Interviewer: A tryptophan lies on the beta sheet of our target, the type 3 secretion system pilotin from Gammaproteobacteria, sharing the site with tyrosines, a methionine and several arginines.

The target sequence is: MLLPLALLLGGCVSQPAPMSPKVTVGGSVGGVSLQARQAQLRLRLYAVVQGRMQTIAERRYRVSGLPLRYAFDLEVDRLEGEALYLRTELSWVGVAAVQASAWQQVAAGVDERVRLVRRDCFPNCTAARPEERSGND

The starting minibinder, 64 residues long, is: QDKLKYFAERLEKYKSRKDRVRLFMQFMDYYEIDDDDILEEFYQIMTTGADGEAFIELYEKYMQ

Here is the predicted structure of the unmutated complex.
Amino acid sequence: MLLPLALLLGGCVSQPAPMSPKVTVGGSVGGVSLQARQAQLRLRLYAVVQGRMQTIAERRYRVSGLPLRYAFDLEVDRLEGEALYLRTELSWVGVAAVQASAWQQVAAGVDERVRLVRRDCFPNCTAARPEERSGND
Amino acid sequence: QDKLKYFAERLEKYKSRKDRVRLFMQFMDYYEIDDDDILEEFYQIMTTGADGEAFIELYEKYMQ
């Protein structure tokens, strides 16, 4: 008499882990004319966590005009208790150098307008390590 | 050079964290500092009360 021993190692159906609630940090980017050039916007979102500034998200957009609508959809626990900063950089497609930029404190659920500020070399900034200027100014 | 001295002198003048964070953001933008580890080191030194000499030494470590 054969007794098949069926191991009842039931494959439990894996349940998805609960997702944390999500919020949006978003708004618009403007403040310069692209003059019909193709540009890339790089947006980095920083959080200060336990006294340390850390990149928590990044978005890149290719654009030929402003304003641009941007959004970060984030889990709430990544935003707890600390200030958020948005760093926005504009460069021309094919040219690494930043032509215009902005930094600002931001909050979730607020339409955050970014006004880019041109660098002194705009629109002809060249890719380089940061350099000291010899000072006649 | 002139801008580096400007940031070092302002750093010694500003005592509040709010003002030092604003100076940090201006410094990051002016010099286009992009590396997150370098950014964190400057964030720490500029917001925790280091003097201008310590700031210049950190600049020379990474920017020269």

How do they meet?

Designer: That tryptophan is target W103, and the binder's second and third helices lie against it and target Y85 and M53. The acidic loop between those helices faces the arginines. All structures and binding effects discussed here are computed predictions rather than measurements.

Interviewer: We compare each binder mutant with the parent sequence, meaning the best design so far. What about Y to G at position 30 with D to N at position 34?

Designer: Y30, in helix 2, only grazes target R119 and R133, while loop residue D34 forms salt bridges with target R42 and R44. The mutant is disfavored by the calculation and has no reliable placement. Glycine may loosen the helix, and asparagine lacks the charge for those bridges.

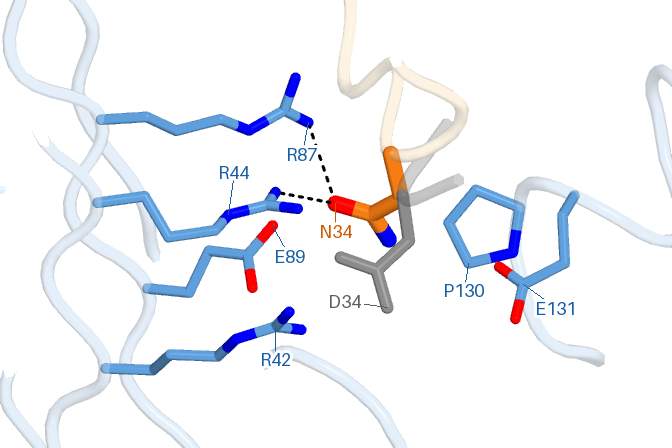
D to N at position 34 near target R42 and R44, with the old side chain gray, the new one orange and target residues blue. Throughout, dashed lines are the polar contacts of just the one model drawn; a bond that most other predictions lack is treated as absent in the text.

Interviewer: And Y to W at position 43?

Designer: Y43, in helix 3, rests against target M53. This mutant comes out ahead in the prediction and becomes the parent sequence. W43 keeps that contact, reaches target V48 and Y85, and hydrogen bonds to the backbone of target G51. The larger ring probably covers this hydrophobic patch better while offering an NH donor.

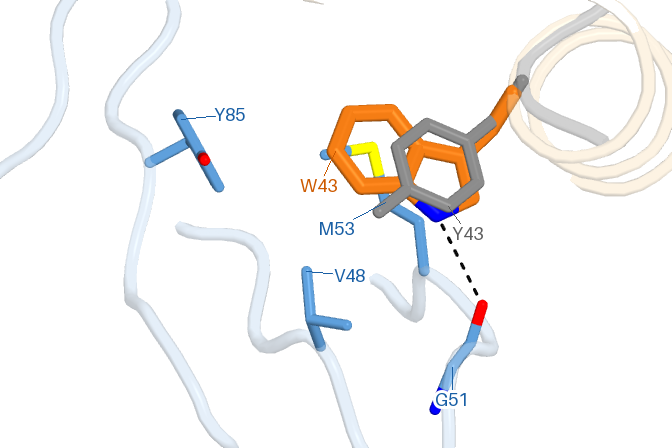
Y to W at position 43, with target V48, G51, M53 and Y85.

Interviewer: What does D to K at position 2 do?

Designer: D2 sits in a loop with no lasting target contact. The modelled interaction is essentially unchanged, so the parent sequence stays. Lysine finds no partner either, which probably explains why reversing the charge matters so little.

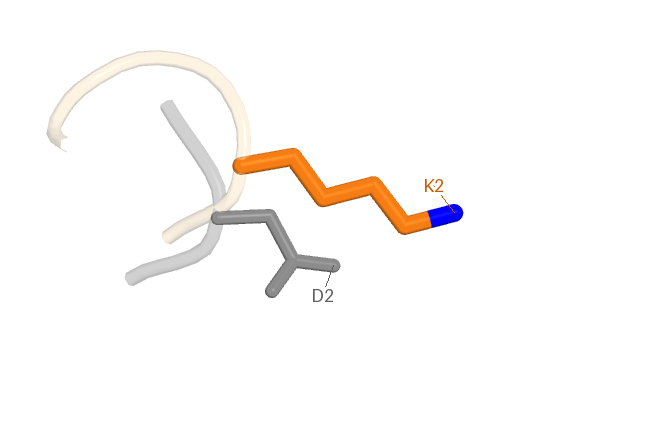
D to K at position 2, with no target residue close enough to draw.

Interviewer: How about M to Y at position 25 with D to S at position 34?

Designer: M25, in helix 2, lies against target Y85 and W103, and D34 pairs with target R42 and R44. The modelled interaction gets much weaker, with no dependable pose. Tyrosine may crowd the aromatic rings, or the lost charge may be responsible.

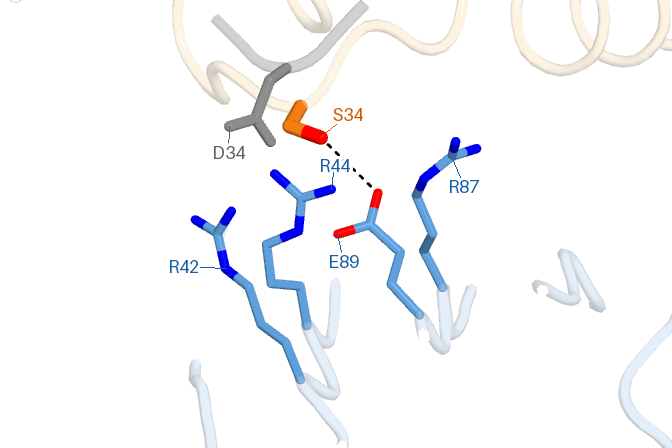
D to S at position 34, with target R42, R44, R87 and E89.

Interviewer: And V to Y at position 21 with W to Y at position 43?

Designer: V21, in helix 2, touches target Y85, as does W43 within its hydrophobic patch. The mutant comes out far behind in the prediction, and its placement is uncertain. Undoing the tryptophan likely costs packing, and a bulky ring at 21 could add to the loss.

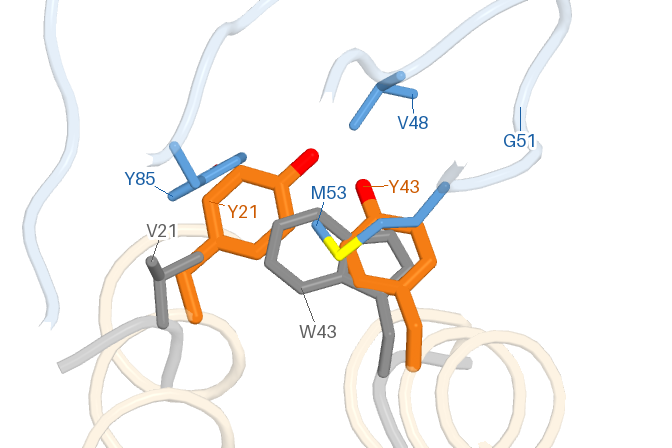
V to Y at position 21 and W to Y at position 43, with target V48, M53 and Y85.

Interviewer: What about Q to N at position 44?

Designer: Q44, in helix 3, hydrogen bonds to the backbone of target G51. The mutation is strongly disfavored by the calculation, and no trustworthy pose emerges. Asparagine may fall short of that backbone, though this contact alone hardly explains so large a drop.

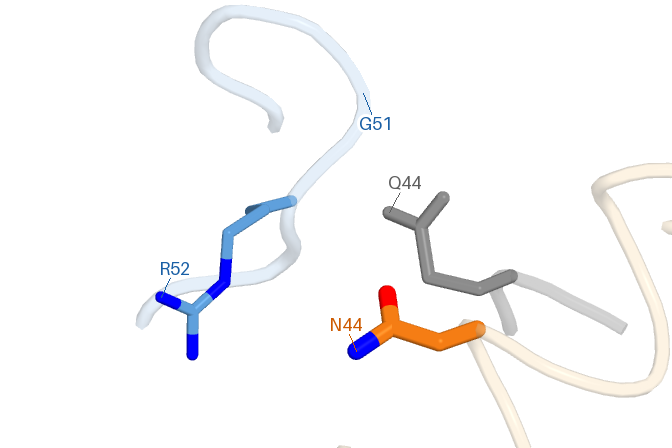
Q to N at position 44, with target G51 and R52.

Interviewer: And R to H at position 17 with D to N at position 34?

Designer: R17, in helix 2, has no consistent partner, while D34 bridges to target R42 and R44. The modelled interaction gets weaker. H17 stays unengaged, and N34 merely brushes target R44 and E89. Binder D36 picks up target R44, but binder E32 and I33 lose contacts. Removing the charge probably unsettles the loop.

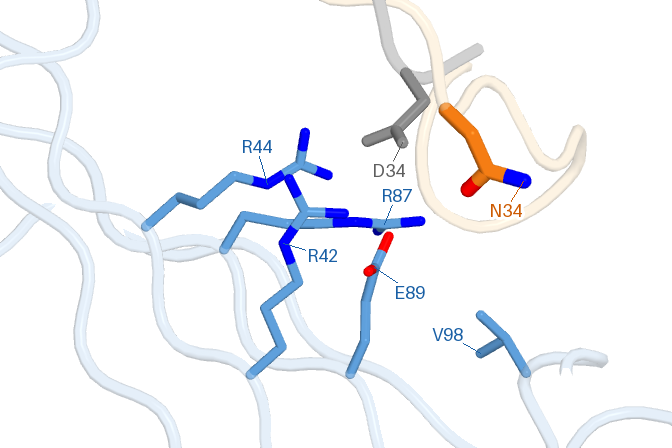
D to N at position 34, with target R42, R44, R87 and E89.

Interviewer: What happens with D to Q at position 29 and E to F at position 40?

Designer: D29, in helix 2, contacts target R87, S101 and W103 but sits near the like charge of target E89. E40, in helix 3, leans on target R52. The pair is favored by the calculation and carried forward. Q29 hydrogen bonds to target S101, including its backbone, while F40 covers target Y46, M53 and Q54. Binder D36 gains bonds to target R44 and Y46, although binder M28 and L39 lose contacts. Less repulsion, better packing or both could explain the gain.

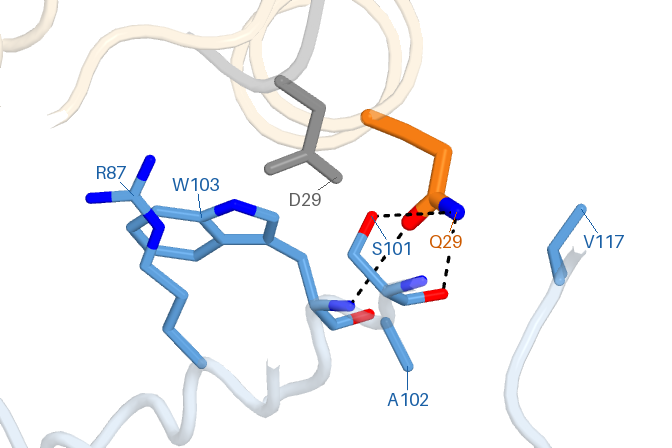
D to Q at position 29, with target R87, S101 and W103.

Interviewer: And M to L at position 25 with F to W at position 40?

Designer: M25 touches target Y85, W103 and Q104, and F40 touches target Y46, M53 and Q54. This mutant falls far behind in the prediction. L25 retains only W103, while W40 leaves Y46 and Q54 for target G51 and R52. Both side chains remain hydrophobic, so their shapes may be the problem.

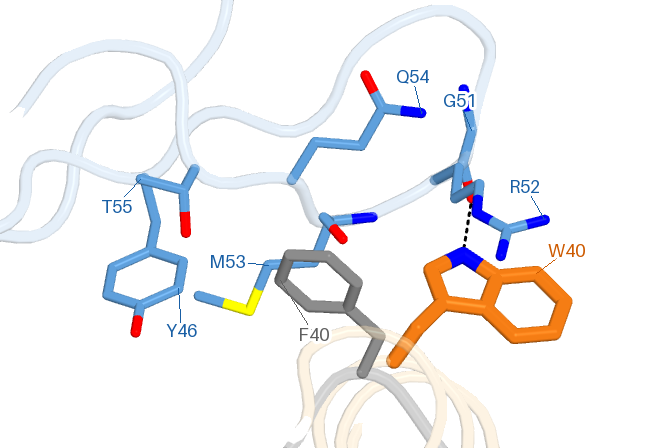
F to W at position 40, with target Y46, G51, R52 and M53.

Interviewer: What about M to F at position 28, E to D at position 32 and D to R at position 34?

Designer: M28, in helix 2, rests on target W103. In the loop, E32 pairs with target R119, and D34 with target R42 and R44. The calculation strongly disfavors the combination and gives no reliable arrangement. Placing arginine among arginines is a plausible cause, though it is not isolated.

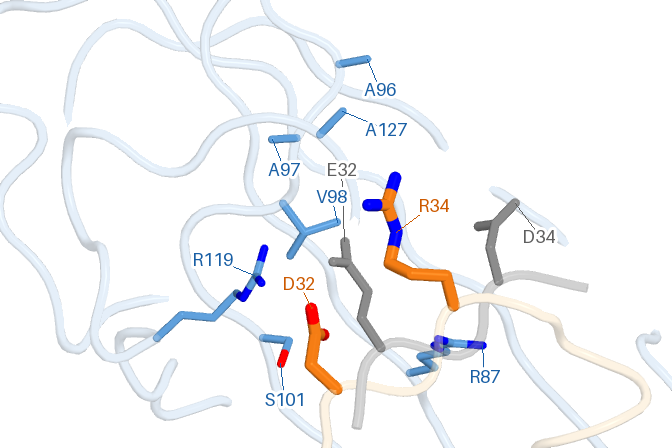
E to D at position 32 and D to R at position 34, with target R87, V98 and R119.

Interviewer: And D to N at position 36 with L to F at position 39?

Designer: Both are in helix 3. D36 forms a salt bridge with target R44 and hydrogen bonds to target Y46 and T55, while L39 touches target W103. The modelled interaction becomes much weaker, leaving the pose unresolved. Lost charge and crowding beside the tryptophan are both possible reasons.

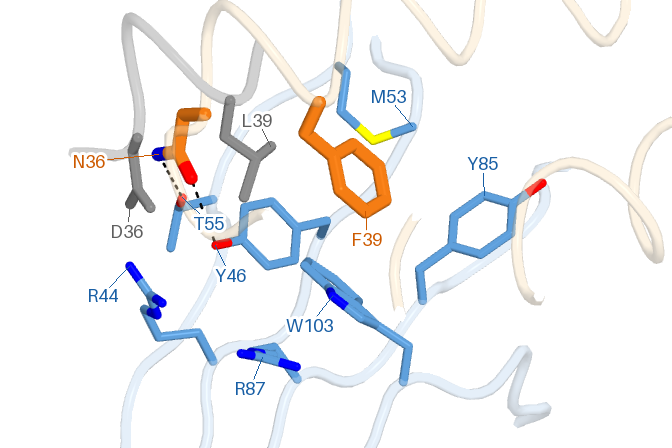
D to N at position 36 and L to F at position 39, with target R44, Y46 and W103.

Interviewer: How does R to K at position 17 fare?

Designer: In this parent sequence, R17 forms a salt bridge with target E82. The mutant comes out about level in the prediction and is not kept. K17 holds no steady contact, suggesting that the bridge contributes little.

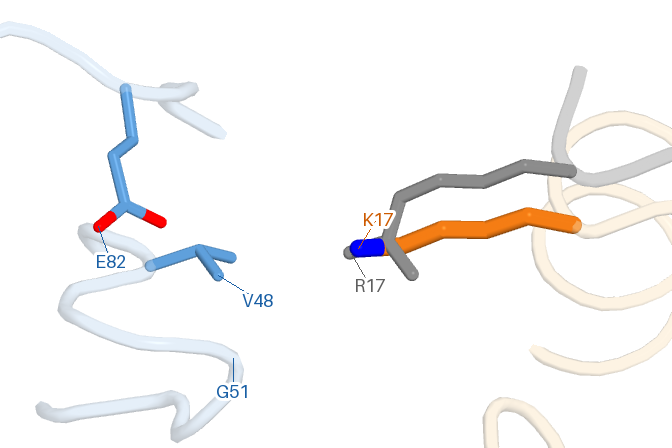
R to K at position 17, with target V48, G51 and E82.

Interviewer: And M to R at position 28 with E to R at position 32?

Designer: M28 lies against target W103, and E32 contacts target V98 and R119. The pair is heavily disfavored by the calculation, with no convincing placement. Extra positive charge probably suits this arginine-rich surface poorly.

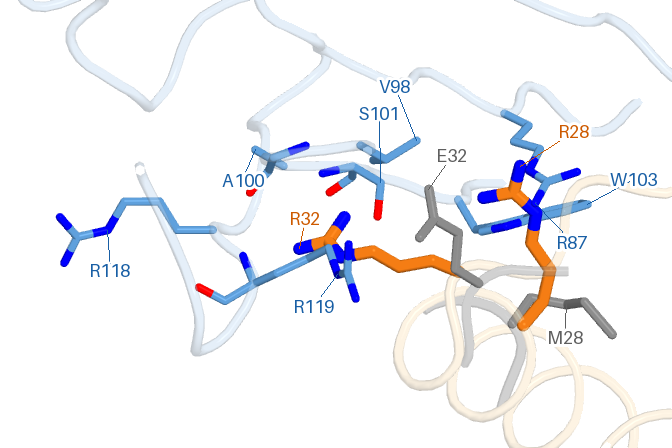
M to R at position 28 and E to R at position 32, overlaid on the parent sequence's pose, with target R87, W103 and R119.

Interviewer: What about F to M at position 40?

Designer: F40 spans target Y46, M53 and Q54. The modelled interaction gets weaker. M40 keeps M53 and Q54 but misses Y46, and binder D34 loses its backbone hydrogen bond to target R44. A flat, rigid ring seems to fit here better than a flexible chain.

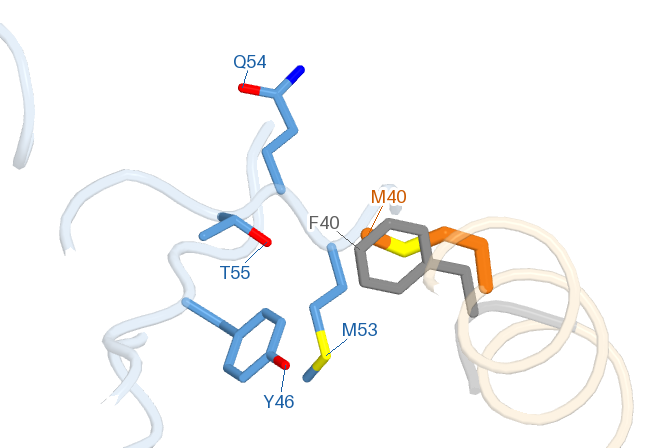
F to M at position 40, with target Y46, M53, Q54 and T55.

Interviewer: And Q to R at position 29 with F to W at position 40?

Designer: Q29 hydrogen bonds to target S101, and F40 sits against target Y46, M53 and Q54. The mutant lands far behind in the prediction, without a dependable pose. Target R87 may repel the arginine, and tryptophan may be too large, though neither mutation appears alone.

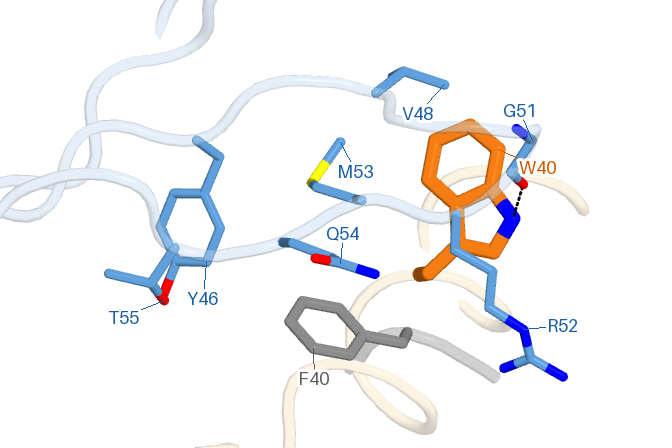
F to W at position 40, with target Y46, R52, M53 and Q54.

Interviewer: What comes of L to V at position 39 with Q to D at position 44?

Designer: L39 touches target W103, and Q44 now rests against target R52. The modelled interaction gets much stronger, making this the parent sequence. V39 still meets W103, D44 only skims target G51 and R52, and binder D36 gains a salt bridge to target R87. The smaller valine might let D36 approach, and aspartate, unlike the earlier asparagine, might feel R52's positive charge. The contacts only partly explain a gain this large.

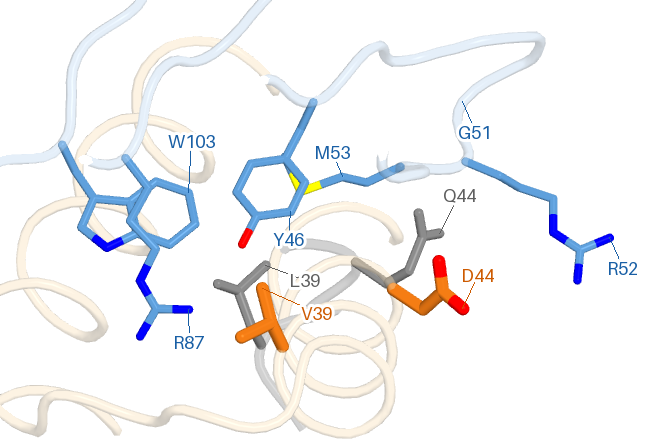
L to V at position 39 and Q to D at position 44, with target R52, R87 and W103.

Interviewer: And Q to D at position 29 with W to F at position 43?

Designer: Q29 hydrogen bonds to the target backbone at S101 and W103, while W43 contacts target V48, G51, R52, M53 and Y85. The calculation strongly disfavors this mutant. D29 simply rests on W103, and F43 retains only V48 and M53. Lost hydrogen bonds at both positions, along with reduced packing, are the likely cost.

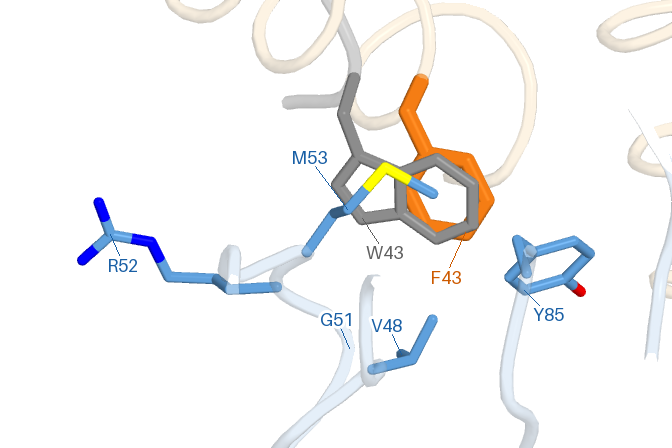
W to F at position 43, with target V48, G51, M53 and Y85.

Interviewer: How about D to K at position 36 with F to Y at position 40?

Designer: D36 bridges target R44 and R87, and F40 covers target Y46, M53, Q54 and T55. The mutant comes out behind in the prediction. Y40 adds hydrogen bonds to T55, but K36 hardly touches the target, and binder D34 loses its bridge to R44. The charge reversal probably outweighs anything the hydroxyl offers.

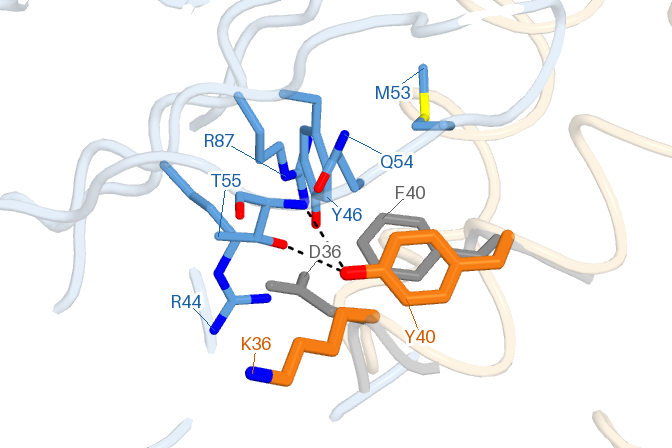
D to K at position 36 and F to Y at position 40, with target R44, Y46, T55 and R87.

Interviewer: And E to S at position 32, I to P at position 33 and M to L at position 63?

Designer: E32 contacts target V98, S101 and R119 but lies near negatively charged target E89. The I33 backbone hydrogen bonds to target R87, and M63, in helix 4, has no regular partner. The mutant is favored by the calculation and kept. S32 hydrogen bonds to E89, P33 preserves the backbone bond, and L63 remains unengaged. Serine may relieve repulsion and proline may stiffen the loop, but the three effects cannot be separated.

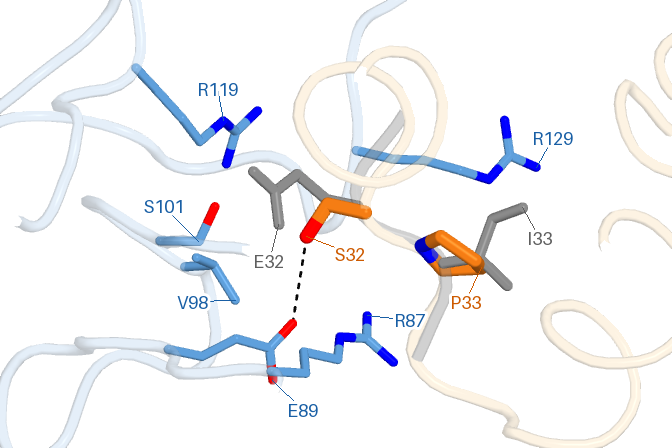
E to S at position 32 and I to P at position 33, with target R87, E89 and V98.

Interviewer: Which design is best overall?

Designer: That one, which comes out far ahead of the start in the prediction and has a confidently modelled interface. It carries Q29, S32, P33, V39, F40, W43, D44 and L63.

Its sequence is: QDKLKYFAERLEKYKSRKDRVRLFMQFMQYYSPDDDDIVFEFWDIMTTGADGEAFIELYEKYLQ

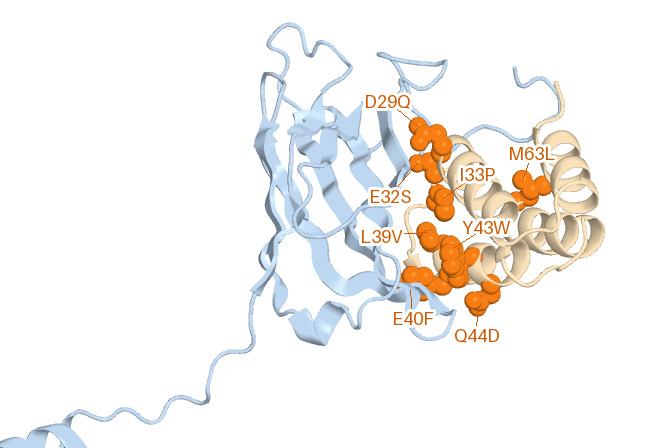
The whole final complex, with the target pale blue, the binder pale orange and side chains that differ from the start as orange spheres.

Interviewer: What does this target want from a binder?

Designer: The predictions favor fitted hydrophobic side chains alongside well-placed acids. Single mutations support tryptophan at binder position 43, against target V48, M53 and Y85, and phenylalanine at 40, against target Y46 and M53. Binder F24, M25, M28 and a compact V39 surround target W103.

Evidence from combined mutations favors aspartates at binder positions 34 and 36, facing target R42, R44 and R87. It also points to neutral hydrogen-bonding residues where acids would approach target E89, namely glutamine at 29 and serine at 32. Aspartate at 44 is favored together with valine at 39, whereas asparagine at 44 alone is disfavored.

The predictions argue against removing the charge at 34 or 36, adding positive residues opposite the arginines, shrinking the ring at 43, or assuming that a larger ring always packs better.